Lab notebook: reshaping a nanobody against a NIPSNAP family protein from Flavobacterium

The chemical problem here is a mixed surface. The target is a NIPSNAP family containing protein from Flavobacterium, and the sequence used may be only one domain of it. The site combines aromatic and greasy side chains on its helices with a strand edge that offers backbone groups for hydrogen bonding. Arginines and acids are scattered among them. A binder has to cover the greasy parts without stranding polar groups, and has to place any charge of its own opposite the right partner. The binder is a nanobody, a single antibody domain that reaches its target mainly through three loops, CDR1, CDR2 and CDR3.

Structures and outcomes alike are computed: each verdict on binding comes from a model's estimate of the interface, and nothing is measured. Residues are numbered sequentially along each chain as shown.

Target sequence: MITCHLKYVIDPYQLEVFEDYGKRWIKIVNRLGGQHHGYFMPSEGANNIAYALFSFPSFADYENYRKAMFSKDDKECVDAFKLAEDTRCIISYERTFLSPVFE

Starting nanobody: QVQLQESGGGLVQAGGSLRLSCAASGRTYLIDAMGWFRQAPGKEREFVAAVNLFGGSTYYADSVKGRFTISRDNAKNTVFLQMNSLKPEDTAVYYCAGSQMMPELRDVSKARYWGKGTQVTVSS

Backbone model:
């Protein structure tokens, strides 16, 4: 089991656009064989930092997901990438792979 | 690891155009951003352009804005640099770079993966 952690620096004037982006990726990740743990929007503190977490059974499964999400035939993925590209709601992000511990 | 392979360099006259390509291979899931740096003789390597592979956000050095366009084909793990209206001062070795984060690609000391470089020469 591997968990992908994303830290986003977002445009604070486009929080609703980024929330839509996150909802789309929750559905896409779950459809493509992952388990999404959610997007976490700014609440108290910095107004421009958000997080996301999702898991795959292995790096091999993540590699298959990565190939599928970049497919030009997957309209949901294409539309989600286009949303971020057209709006520039994501200023930057950091991706980290973690070993999860569950009870 | 990750290997980066540049192509498309060459000799071109001022005002001309050139298109560079960089293909990534190996463990490509270790990179989320790709871009280009350049180094002229006697100068430090400097940032040119970068693109986020997720979301497609692009960034350019001021000296190339409006003339250069970076693009990507994620299915092929490839980025392109379309260079238009070339000037003699664009003459340099152009290096493909890759990293996990876009901010790392804006600072030469933080880029994680490098290609071997391709020469671009712009004659007057």
């Amino acid at each position: 089991m591997i968990t992908c952690h994303l830290k986003y620096v977002i445009d604070p004037y486009q929080l609703e656009v980024f929330e839509d982006y996150g909802k789309r990726w929750i559905k896409i990740v779950n459809r493509l064989g992952g388990q999404h743990h959610g997007y976490f929007m700014p609440s108290e503190g910095a107004n421009n930092i958000a997080y996301a977490l999702f898991s795959f059974p292995s790096f091999a499964d993540y590699e298959n997901y990565r190939k599928a999400m970049f497919s030009k035939d997957d309209k949901e993925c294409v539309d989600a990438f286009k949303l971020a590209e057209d709006t520039r709601c994501i200023i930057s992000y950091e991706r980290t792979f973690l070993s999860p511990v569950f009870e | 690891q990750v290997q980066l392979q540049e192509s498309g360099g060459g000799l071109v006259q001022a005002g001309g155009s050139l298109r560079l390509s960089c293909a990534a291979s190996g463990r490509t899931y270790l990179i989320d951003a790709m871009g280009w740096f350049r180094q002229a003789p006697g100068k430090e390597r400097e940032f040119v352009a970068a693109v986020n592979l997720f979301g497609g956000s692009t960034y350019y050095a001021d000296s190339v804005k409006g003339r250069f366009t970076i693009s990507r084909d994620n299915a092929k793990n490839t980025v392109f640099l379309q260079m238009n209206s070339l000037k003699p001062e664009d003459t340099a070795v152009y290096y493909c770079a890759g990293s996990q984060m876009m901010p790392e690609l804006r600072d030469v000391s933080k880029a994680r993966y490098w290609g071997k470089g391709t020469q671009v020469t712009v004659s007057s």

In the starting model, CDR1 brings Tyr29, which packs against the target's Phe59, Tyr62, Glu63 and Arg66, and Asp32, which forms salt bridges with the target's Arg66 and Arg95. In CDR2, Phe54 covers a broad patch: Arg66, Met69, Phe70, Phe81, Tyr93 and Arg95. In CDR3, the side chain of Gln100 hydrogen bonds to the backbone of the target's Arg95, and Met101 rests on Glu94. This design is the first baseline. Each trial mutates the current baseline, and a mutation is carried forward only when the trial replaces that baseline.

Trial 1 makes two mutations, Y29N in CDR1 and Q100F in CDR3. Predicted affinity decreases, and the baseline stays. Tyr29 starts out packed on Phe59, Tyr62, Glu63 and Arg66, while Gln100 holds the backbone of Arg95. The model settles on no dependable placement for either Asn29 or Phe100. Asn is smaller and more polar than Tyr, so it probably covers the aromatic patch less well, but the pairing leaves each mutation's share unknown.

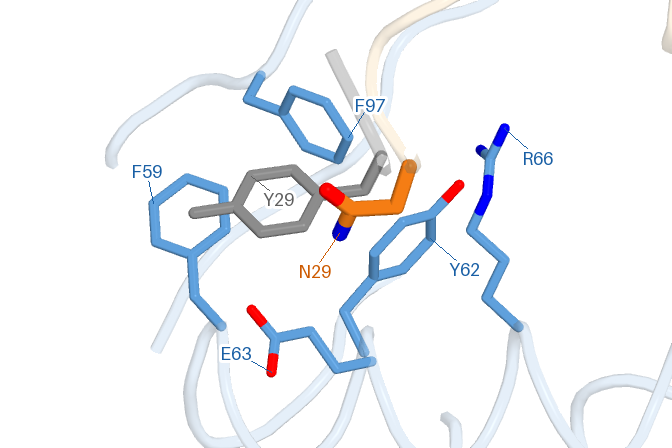
Y29N, with the old side chain in gray, the new one in orange and the target's Phe59, Tyr62, Glu63, Arg66 and Phe97 in blue, the variant laid onto the earlier design's pose. Only one of the repeated predictions is pictured each time, with dashes for its possible hydrogen bonds; only those that persist from model to model count as bonds in the text.

Trial 2 pairs T28R with Y29E, neighbors in CDR1. The calculation disfavors the pair, so the baseline is unchanged. Thr28 only grazes the target's Arg66 beforehand, whereas Tyr29 has its full set of packing contacts. Neither new side chain is placed with confidence. One likely difficulty is charge: Arg28 brings a positive group near Arg66, and Glu29 brings a negative one near Glu63.

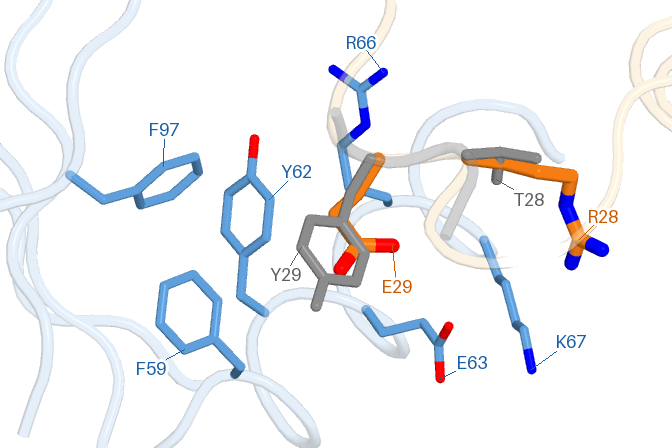
T28R and Y29E, with the target's Phe59, Tyr62, Glu63, Arg66, Lys67 and Phe97.

Trial 3 combines F54L in CDR2 with R112K in CDR3. Predicted affinity increases, and this design becomes the baseline. Leu54 touches less than Phe54 did, keeping Phe70 and Phe81 but giving up Arg66, Met69, Tyr93 and Arg95. Residue 112 has no steady target contact as either Arg or Lys, and its positive charge is kept. Elsewhere, Met101 gains packing on the target's Ser92 and Tyr93, while Asp32 no longer packs on Tyr93. Perhaps the smaller Leu lets neighboring residues settle closer, though the two mutations are not separated.

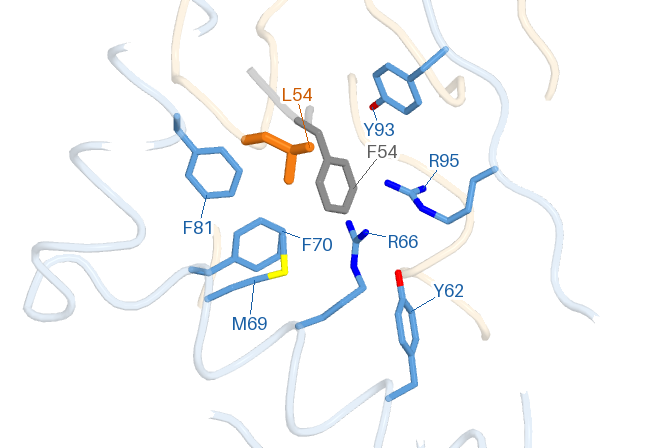
F54L, with the target's Tyr62, Arg66, Met69, Phe70, Phe81, Tyr93 and Arg95.

Trial 4 tests N52K in CDR2. It is disfavored by the calculation, and the baseline holds. In this baseline Asn52 hydrogen bonds to the target's Glu85. Lys carries a positive charge that might be expected to suit an acid, yet Lys52 gets no reliable position. The contacts do not explain why the exchange fails; they show only that opposite charge on paper is not enough here.

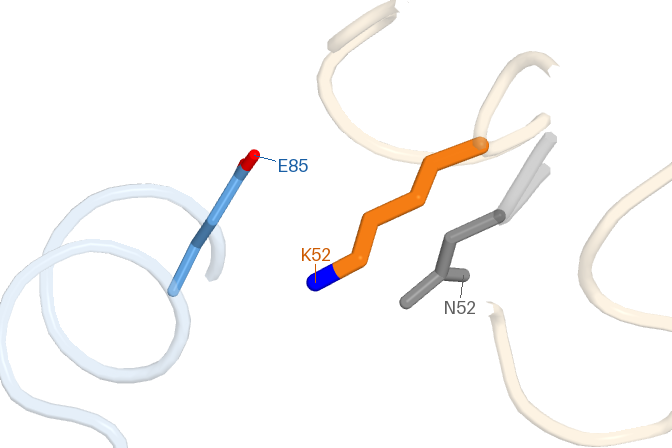
N52K, with the target's Glu85.

Trial 5 changes two adjacent CDR2 residues, L54I and G55I. Predicted affinity increases by a large margin, and the pair is carried forward as the new baseline. Ile54 keeps Phe70 and Phe81 and adds Tyr93. Gly55 had only brushed Phe81 and Glu85, but Ile55 packs on Ile90 and Tyr93, and its backbone hydrogen bonds to Arg88. The whole pose shifts as well. Asn52 now bonds to and packs on Tyr93, and the framework residue Arg72 forms a salt bridge with Glu85. In exchange, Ser57 loses its hydrogen bond to Glu85, and Met101 lets go of Ser92 and Tyr93. The likely gain is greasy surface where Gly had no side chain, but the credit belongs to the pair.

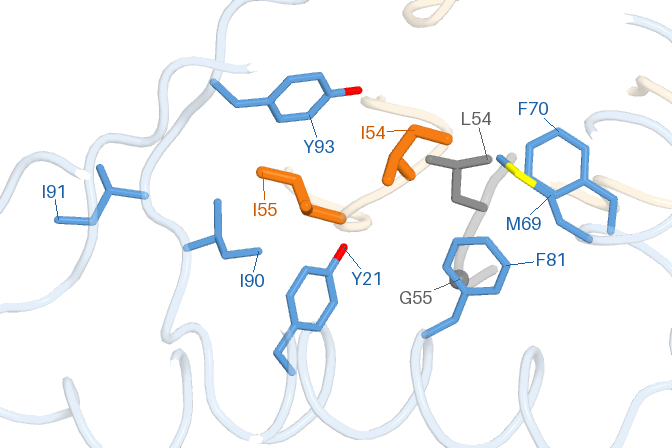
L54I and G55I, with the target's Tyr21, Met69, Phe70, Phe81, Ile90, Ile91 and Tyr93.

Trial 6 is a single mutation in CDR1, D32Y. Predicted affinity falls sharply, and the baseline remains. Asp32 has salt bridges with Arg66 and Arg95 and a hydrogen bond to Tyr93. Tyr32 has no trustworthy placement. Tyr is neutral, so it cannot replace the salt bridges to two arginines, which is probably the main cost.

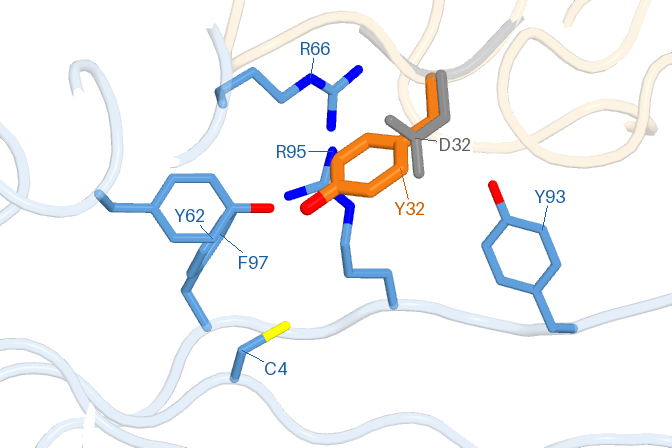
D32Y, laid onto the earlier design's pose, with the target's Cys4, Tyr62, Arg66, Tyr93, Arg95 and Phe97.

Trial 7 joins D32M in CDR1 to I55V in CDR2. The pair is strongly disfavored by the calculation, leaving the baseline as it was. Asp32 begins with the same charged contacts, and Ile55 with its packing on Ile90 and Tyr93 and its backbone bond to Arg88. The model is unsure where both replacements sit. Met, like Tyr, has no charge to offer the arginines. Val is only slightly smaller than Ile, and its own effect cannot be read from this trial.

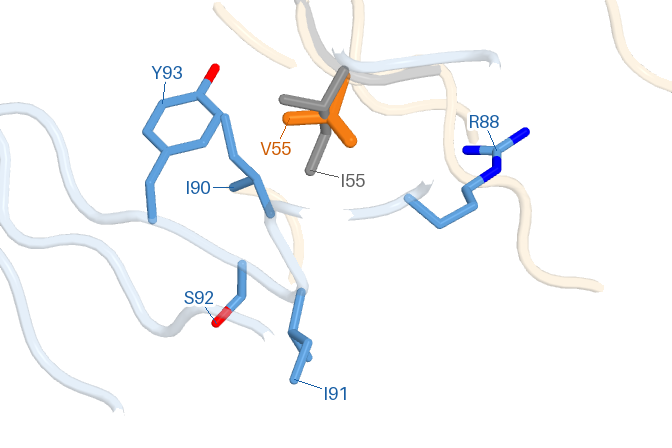
I55V, laid onto the earlier design's pose, with the target's Arg88, Ile90, Ile91, Ser92 and Tyr93.

Trial 8 alters CDR2 twice, with I54V and G56N. Predicted affinity drops by a wide margin, and the baseline is kept. Val54 holds on to Phe81 but loses Phe70 and Tyr93. Gly56 had made a backbone hydrogen bond to Arg88; Asn56 merely skims Glu85. Ile55 also loses Tyr93, Arg72 its salt bridge with Glu85, and Asn74 its packing on Phe70. New contacts from Met102 to Tyr93 and from Pro103 to Ser92 do not make up for this in the prediction. Val's smaller side chain may account for part of the lost packing, but the mutations act together.

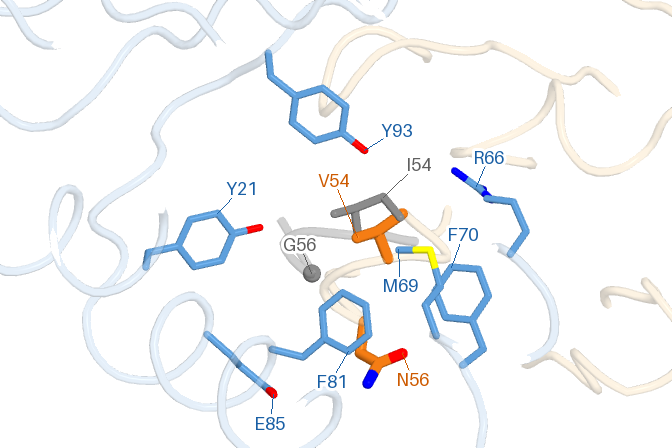
I54V and G56N, with the target's Tyr21, Arg66, Met69, Phe70, Phe81, Glu85 and Tyr93.

Trial 9 places an acid in each of two loops, through I31D and G56D. The calculation disfavors this heavily, and the baseline does not move. Ile31 and Gly56 both work through their backbones, bonding to Arg66 and Arg88 respectively. Neither Asp receives a confident position. Nearby arginines might seem to welcome acids, so charge alone does not explain the result, and the pair hides which mutation matters.

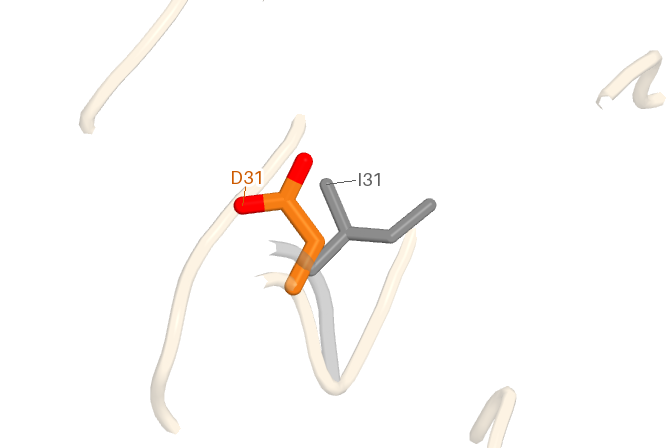
I31D, with no target residue close enough to be drawn.

Trial 10 mutates CDR1 and CDR2 together, L30E and I55M. Predicted affinity decreases greatly, so the baseline stands. Leu30 had only a marginal contact with Arg95, and Glu30 has no steady contact at all. Met55 still packs on Ile90 and Tyr93, but the backbone bond from residue 55 to Arg88 is gone. Asn52 also loses both its hydrogen bond to Tyr93 and its packing there. Met is longer and more flexible than Ile, which may hold this loop less firmly, though Glu30 could be equally to blame.

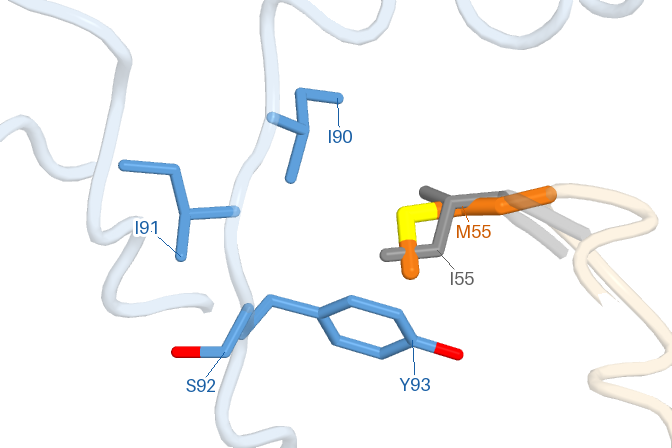
I55M, with the target's Ile90, Ile91, Ser92 and Tyr93.

Trial 11 exchanges two CDR1 contact residues, Y29H and D32K. A large predicted loss follows, and the baseline is retained. Tyr29 now has a backbone hydrogen bond to Arg95 as well as its packing on Phe59, Tyr62, Glu63 and Arg66; Asp32 is still paired with Arg66 and Arg95. Neither His29 nor Lys32 is placed reliably. Lys puts a positive charge where two target arginines already sit, so repulsion is a reasonable inference. The part played by His29 stays open.

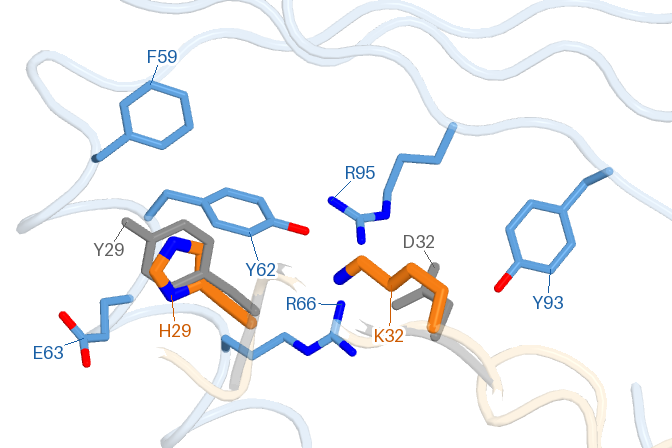
Y29H and D32K, laid onto the earlier design's pose, with the target's Phe59, Tyr62, Glu63, Arg66, Tyr93 and Arg95.

Trial 12 tries I54W on its own in CDR2. Predicted affinity decreases, and the baseline survives. Trp54 gathers more contacts than Ile54, adding Trp25, Met69, Phe81 and Arg95 to Phe70 and Tyr93. Meanwhile Tyr29 loses its backbone bond to Arg95, Asp32 its hydrogen bond to Tyr93, and Met101 its packing on Glu94. The bulk of Trp probably disturbs its neighbors, a reminder that more contacts at one position need not mean a better interface.

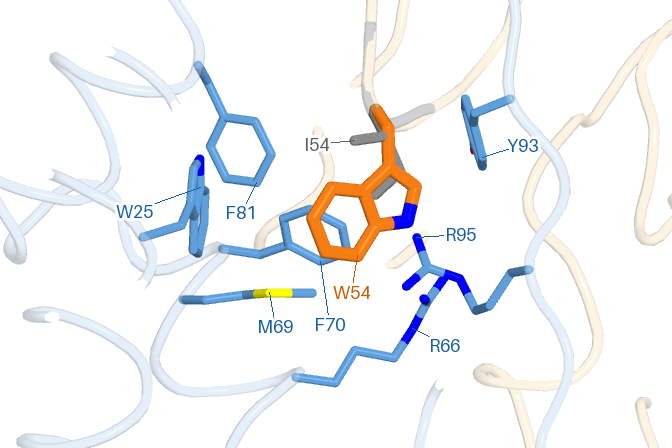
I54W, with the target's Trp25, Arg66, Met69, Phe70, Phe81, Tyr93 and Arg95.

Trial 13 isolates G56D in CDR2. It is strongly disfavored by the calculation, and the baseline persists. Gly56 offers a backbone hydrogen bond to Arg88, while Asp56 has no confident placement. This mutation alone is therefore enough for a large predicted loss, leaving the effect of I31D in trial 9 unresolved. Gly has no side chain, so room for one may simply be lacking.

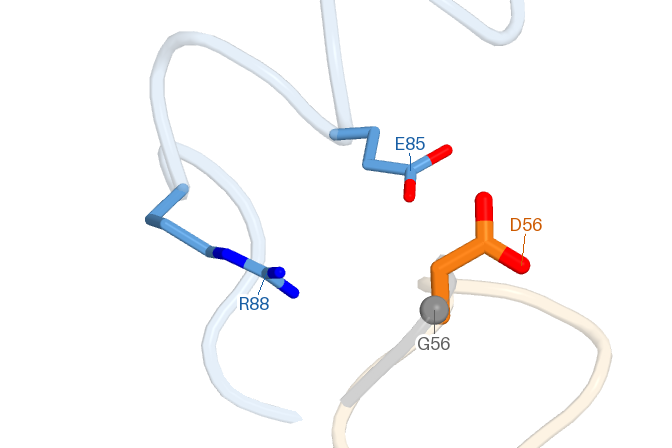
G56D, laid onto the earlier design's pose, with the target's Glu85 and Arg88.

Trial 14 makes the mild-looking mutation L30I in CDR1. Predicted affinity decreases, and the baseline continues. Both Leu30 and Ile30 have no more than a fringe contact with Arg95. The two side chains are equally greasy and differ only in branching, and the contacts do not explain the result.

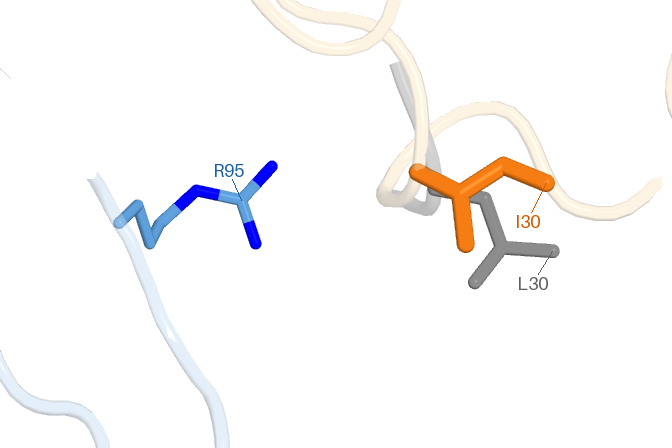
L30I, with the target's Arg95.

Trial 15 applies Q100L in CDR3. Predicted affinity increases by a large margin, and the mutation enters the baseline. Gln100 used its side chain to hydrogen bond to the backbone of Arg95; Leu100 gives up that bond and packs on Arg95 instead. A plausible reason is that a nonpolar side chain buries at less cost than a polar one. As a single mutation, it earns the credit itself.

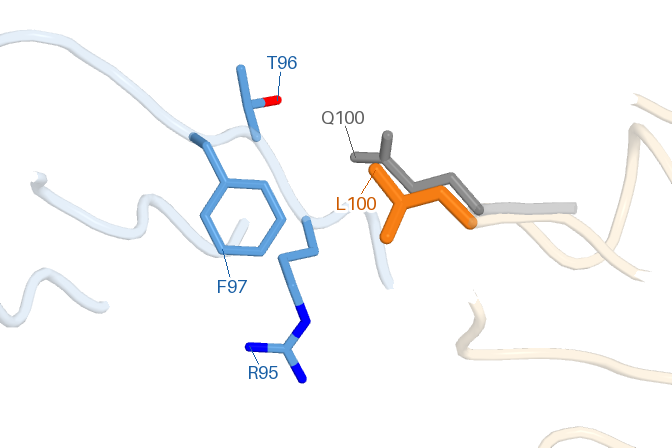
Q100L, with the target's Arg95, Thr96 and Phe97.

Trial 16 sets D32F in CDR1 beside G56R in CDR2. The predicted loss is large, and the baseline is unchanged. Asp32 gives its salt bridges to Arg66 and Arg95 and also bonds to and packs on Tyr93; Gly56 gives its backbone bond to Arg88. Neither Phe32 nor Arg56 finds a firm position. Phe lacks the charge that the arginines call for, and Arg56 adds a large side chain where Gly had none.

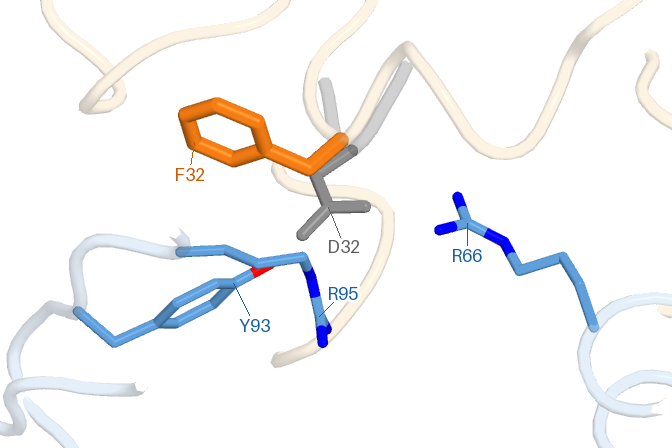
D32F, laid onto the earlier design's pose, with the target's Arg66, Tyr93 and Arg95.

Trial 17 swaps I54L in CDR2. Predicted affinity is essentially unchanged, and the baseline is not replaced. Leu54 packs on Phe70 and Tyr93 just as Ile54 does, which fits two greasy side chains of equal size. Gly56 loses its backbone bond to Arg88 in this model, apparently without much penalty.

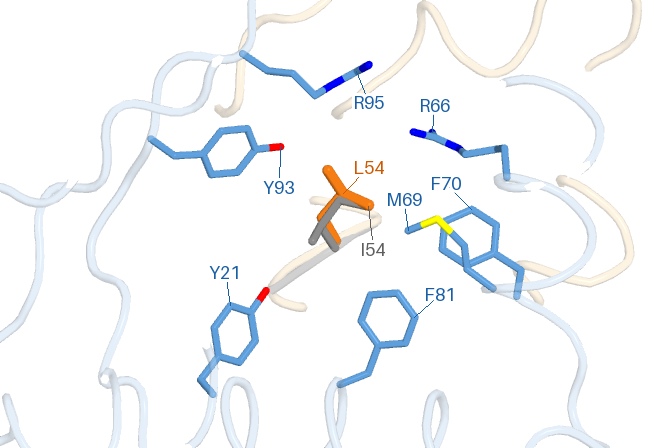
I54L, with the target's Tyr21, Arg66, Met69, Phe70, Phe81, Tyr93 and Arg95.

Trial 18 couples D32E in CDR1 with L100Y in CDR3. The calculation disfavors the couple by a wide margin, and the baseline stays put. Asp32 has its salt bridges and Tyr93 contacts, and Leu100 its packing on Arg95; neither replacement is confidently positioned. Glu keeps the negative charge but is longer, so reach may matter as well as charge. Tyr100 is bulkier and more polar than Leu, and may share the blame.

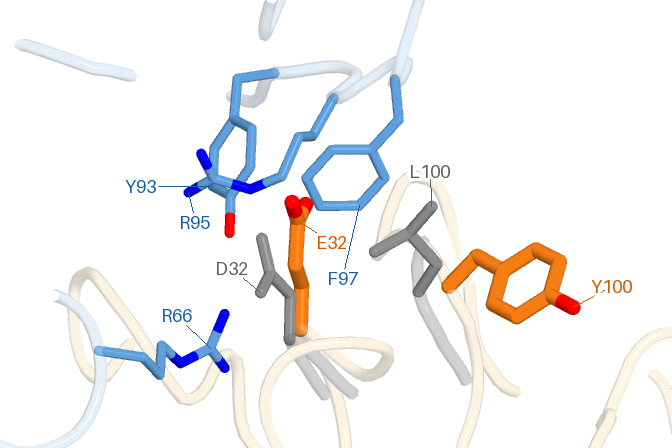
D32E and L100Y, laid onto the earlier design's pose, with the target's Arg66, Tyr93, Arg95 and Phe97.

The overall best is the baseline set in trial 15. It differs from the starting nanobody by F54I, G55I, Q100L and R112K, and its predicted affinity is much higher. The model is confident in this interface, which also includes framework salt bridges from Arg72 to the target's Glu85 and from Asp73 to its Lys72.

Final nanobody: QVQLQESGGGLVQAGGSLRLSCAASGRTYLIDAMGWFRQAPGKEREFVAAVNLIIGSTYYADSVKGRFTISRDNAKNTVFLQMNSLKPEDTAVYYCAGSLMMPELRDVSKAKYWGKGTQVTVSS

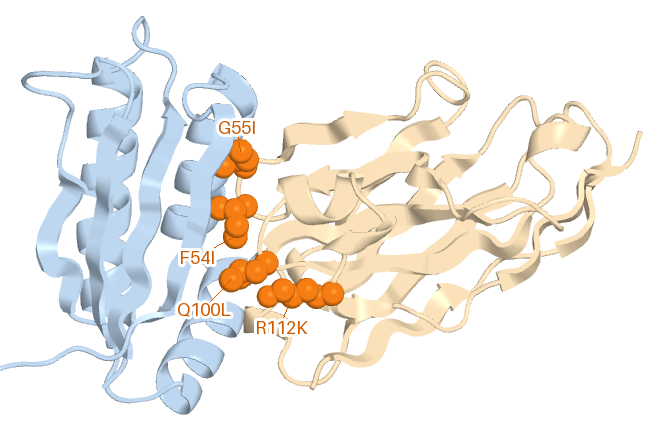
The whole final complex, with the target in pale blue, the binder in pale orange and the side chains that differ from the start as orange spheres.

What the predictions favor for this target is a greasy CDR2 and CDR3 around one well-placed acid. Position 32 wants Asp, facing Arg66 and Arg95: Tyr alone is costly, and Met, Lys, Phe and even Glu fare badly in pairs. Position 29 appears to want Tyr over the Phe59 and Tyr62 patch, though Asn, Glu and His were tried only alongside other mutations. Position 54 wants a mid-sized greasy side chain, with Ile and Leu nearly equal and Trp too large; Val is doubtful, having been tested only with G56N. Position 55 seems to want Ile against Ile90 and Tyr93, although its gain came with L54I and the losses with Val and Met came in pairs. Position 56 is best left as Gly, since Asp alone is harmful and Asn and Arg fail in company. Position 100 favors Leu on Arg95 over Gln, with Phe and Tyr unpromising but not isolated. Asn52 and Leu30 are also best kept. Above all, avoid removing or reversing the charge at 32, adding a side chain at 56, or adding bulk at 54 merely to collect contacts.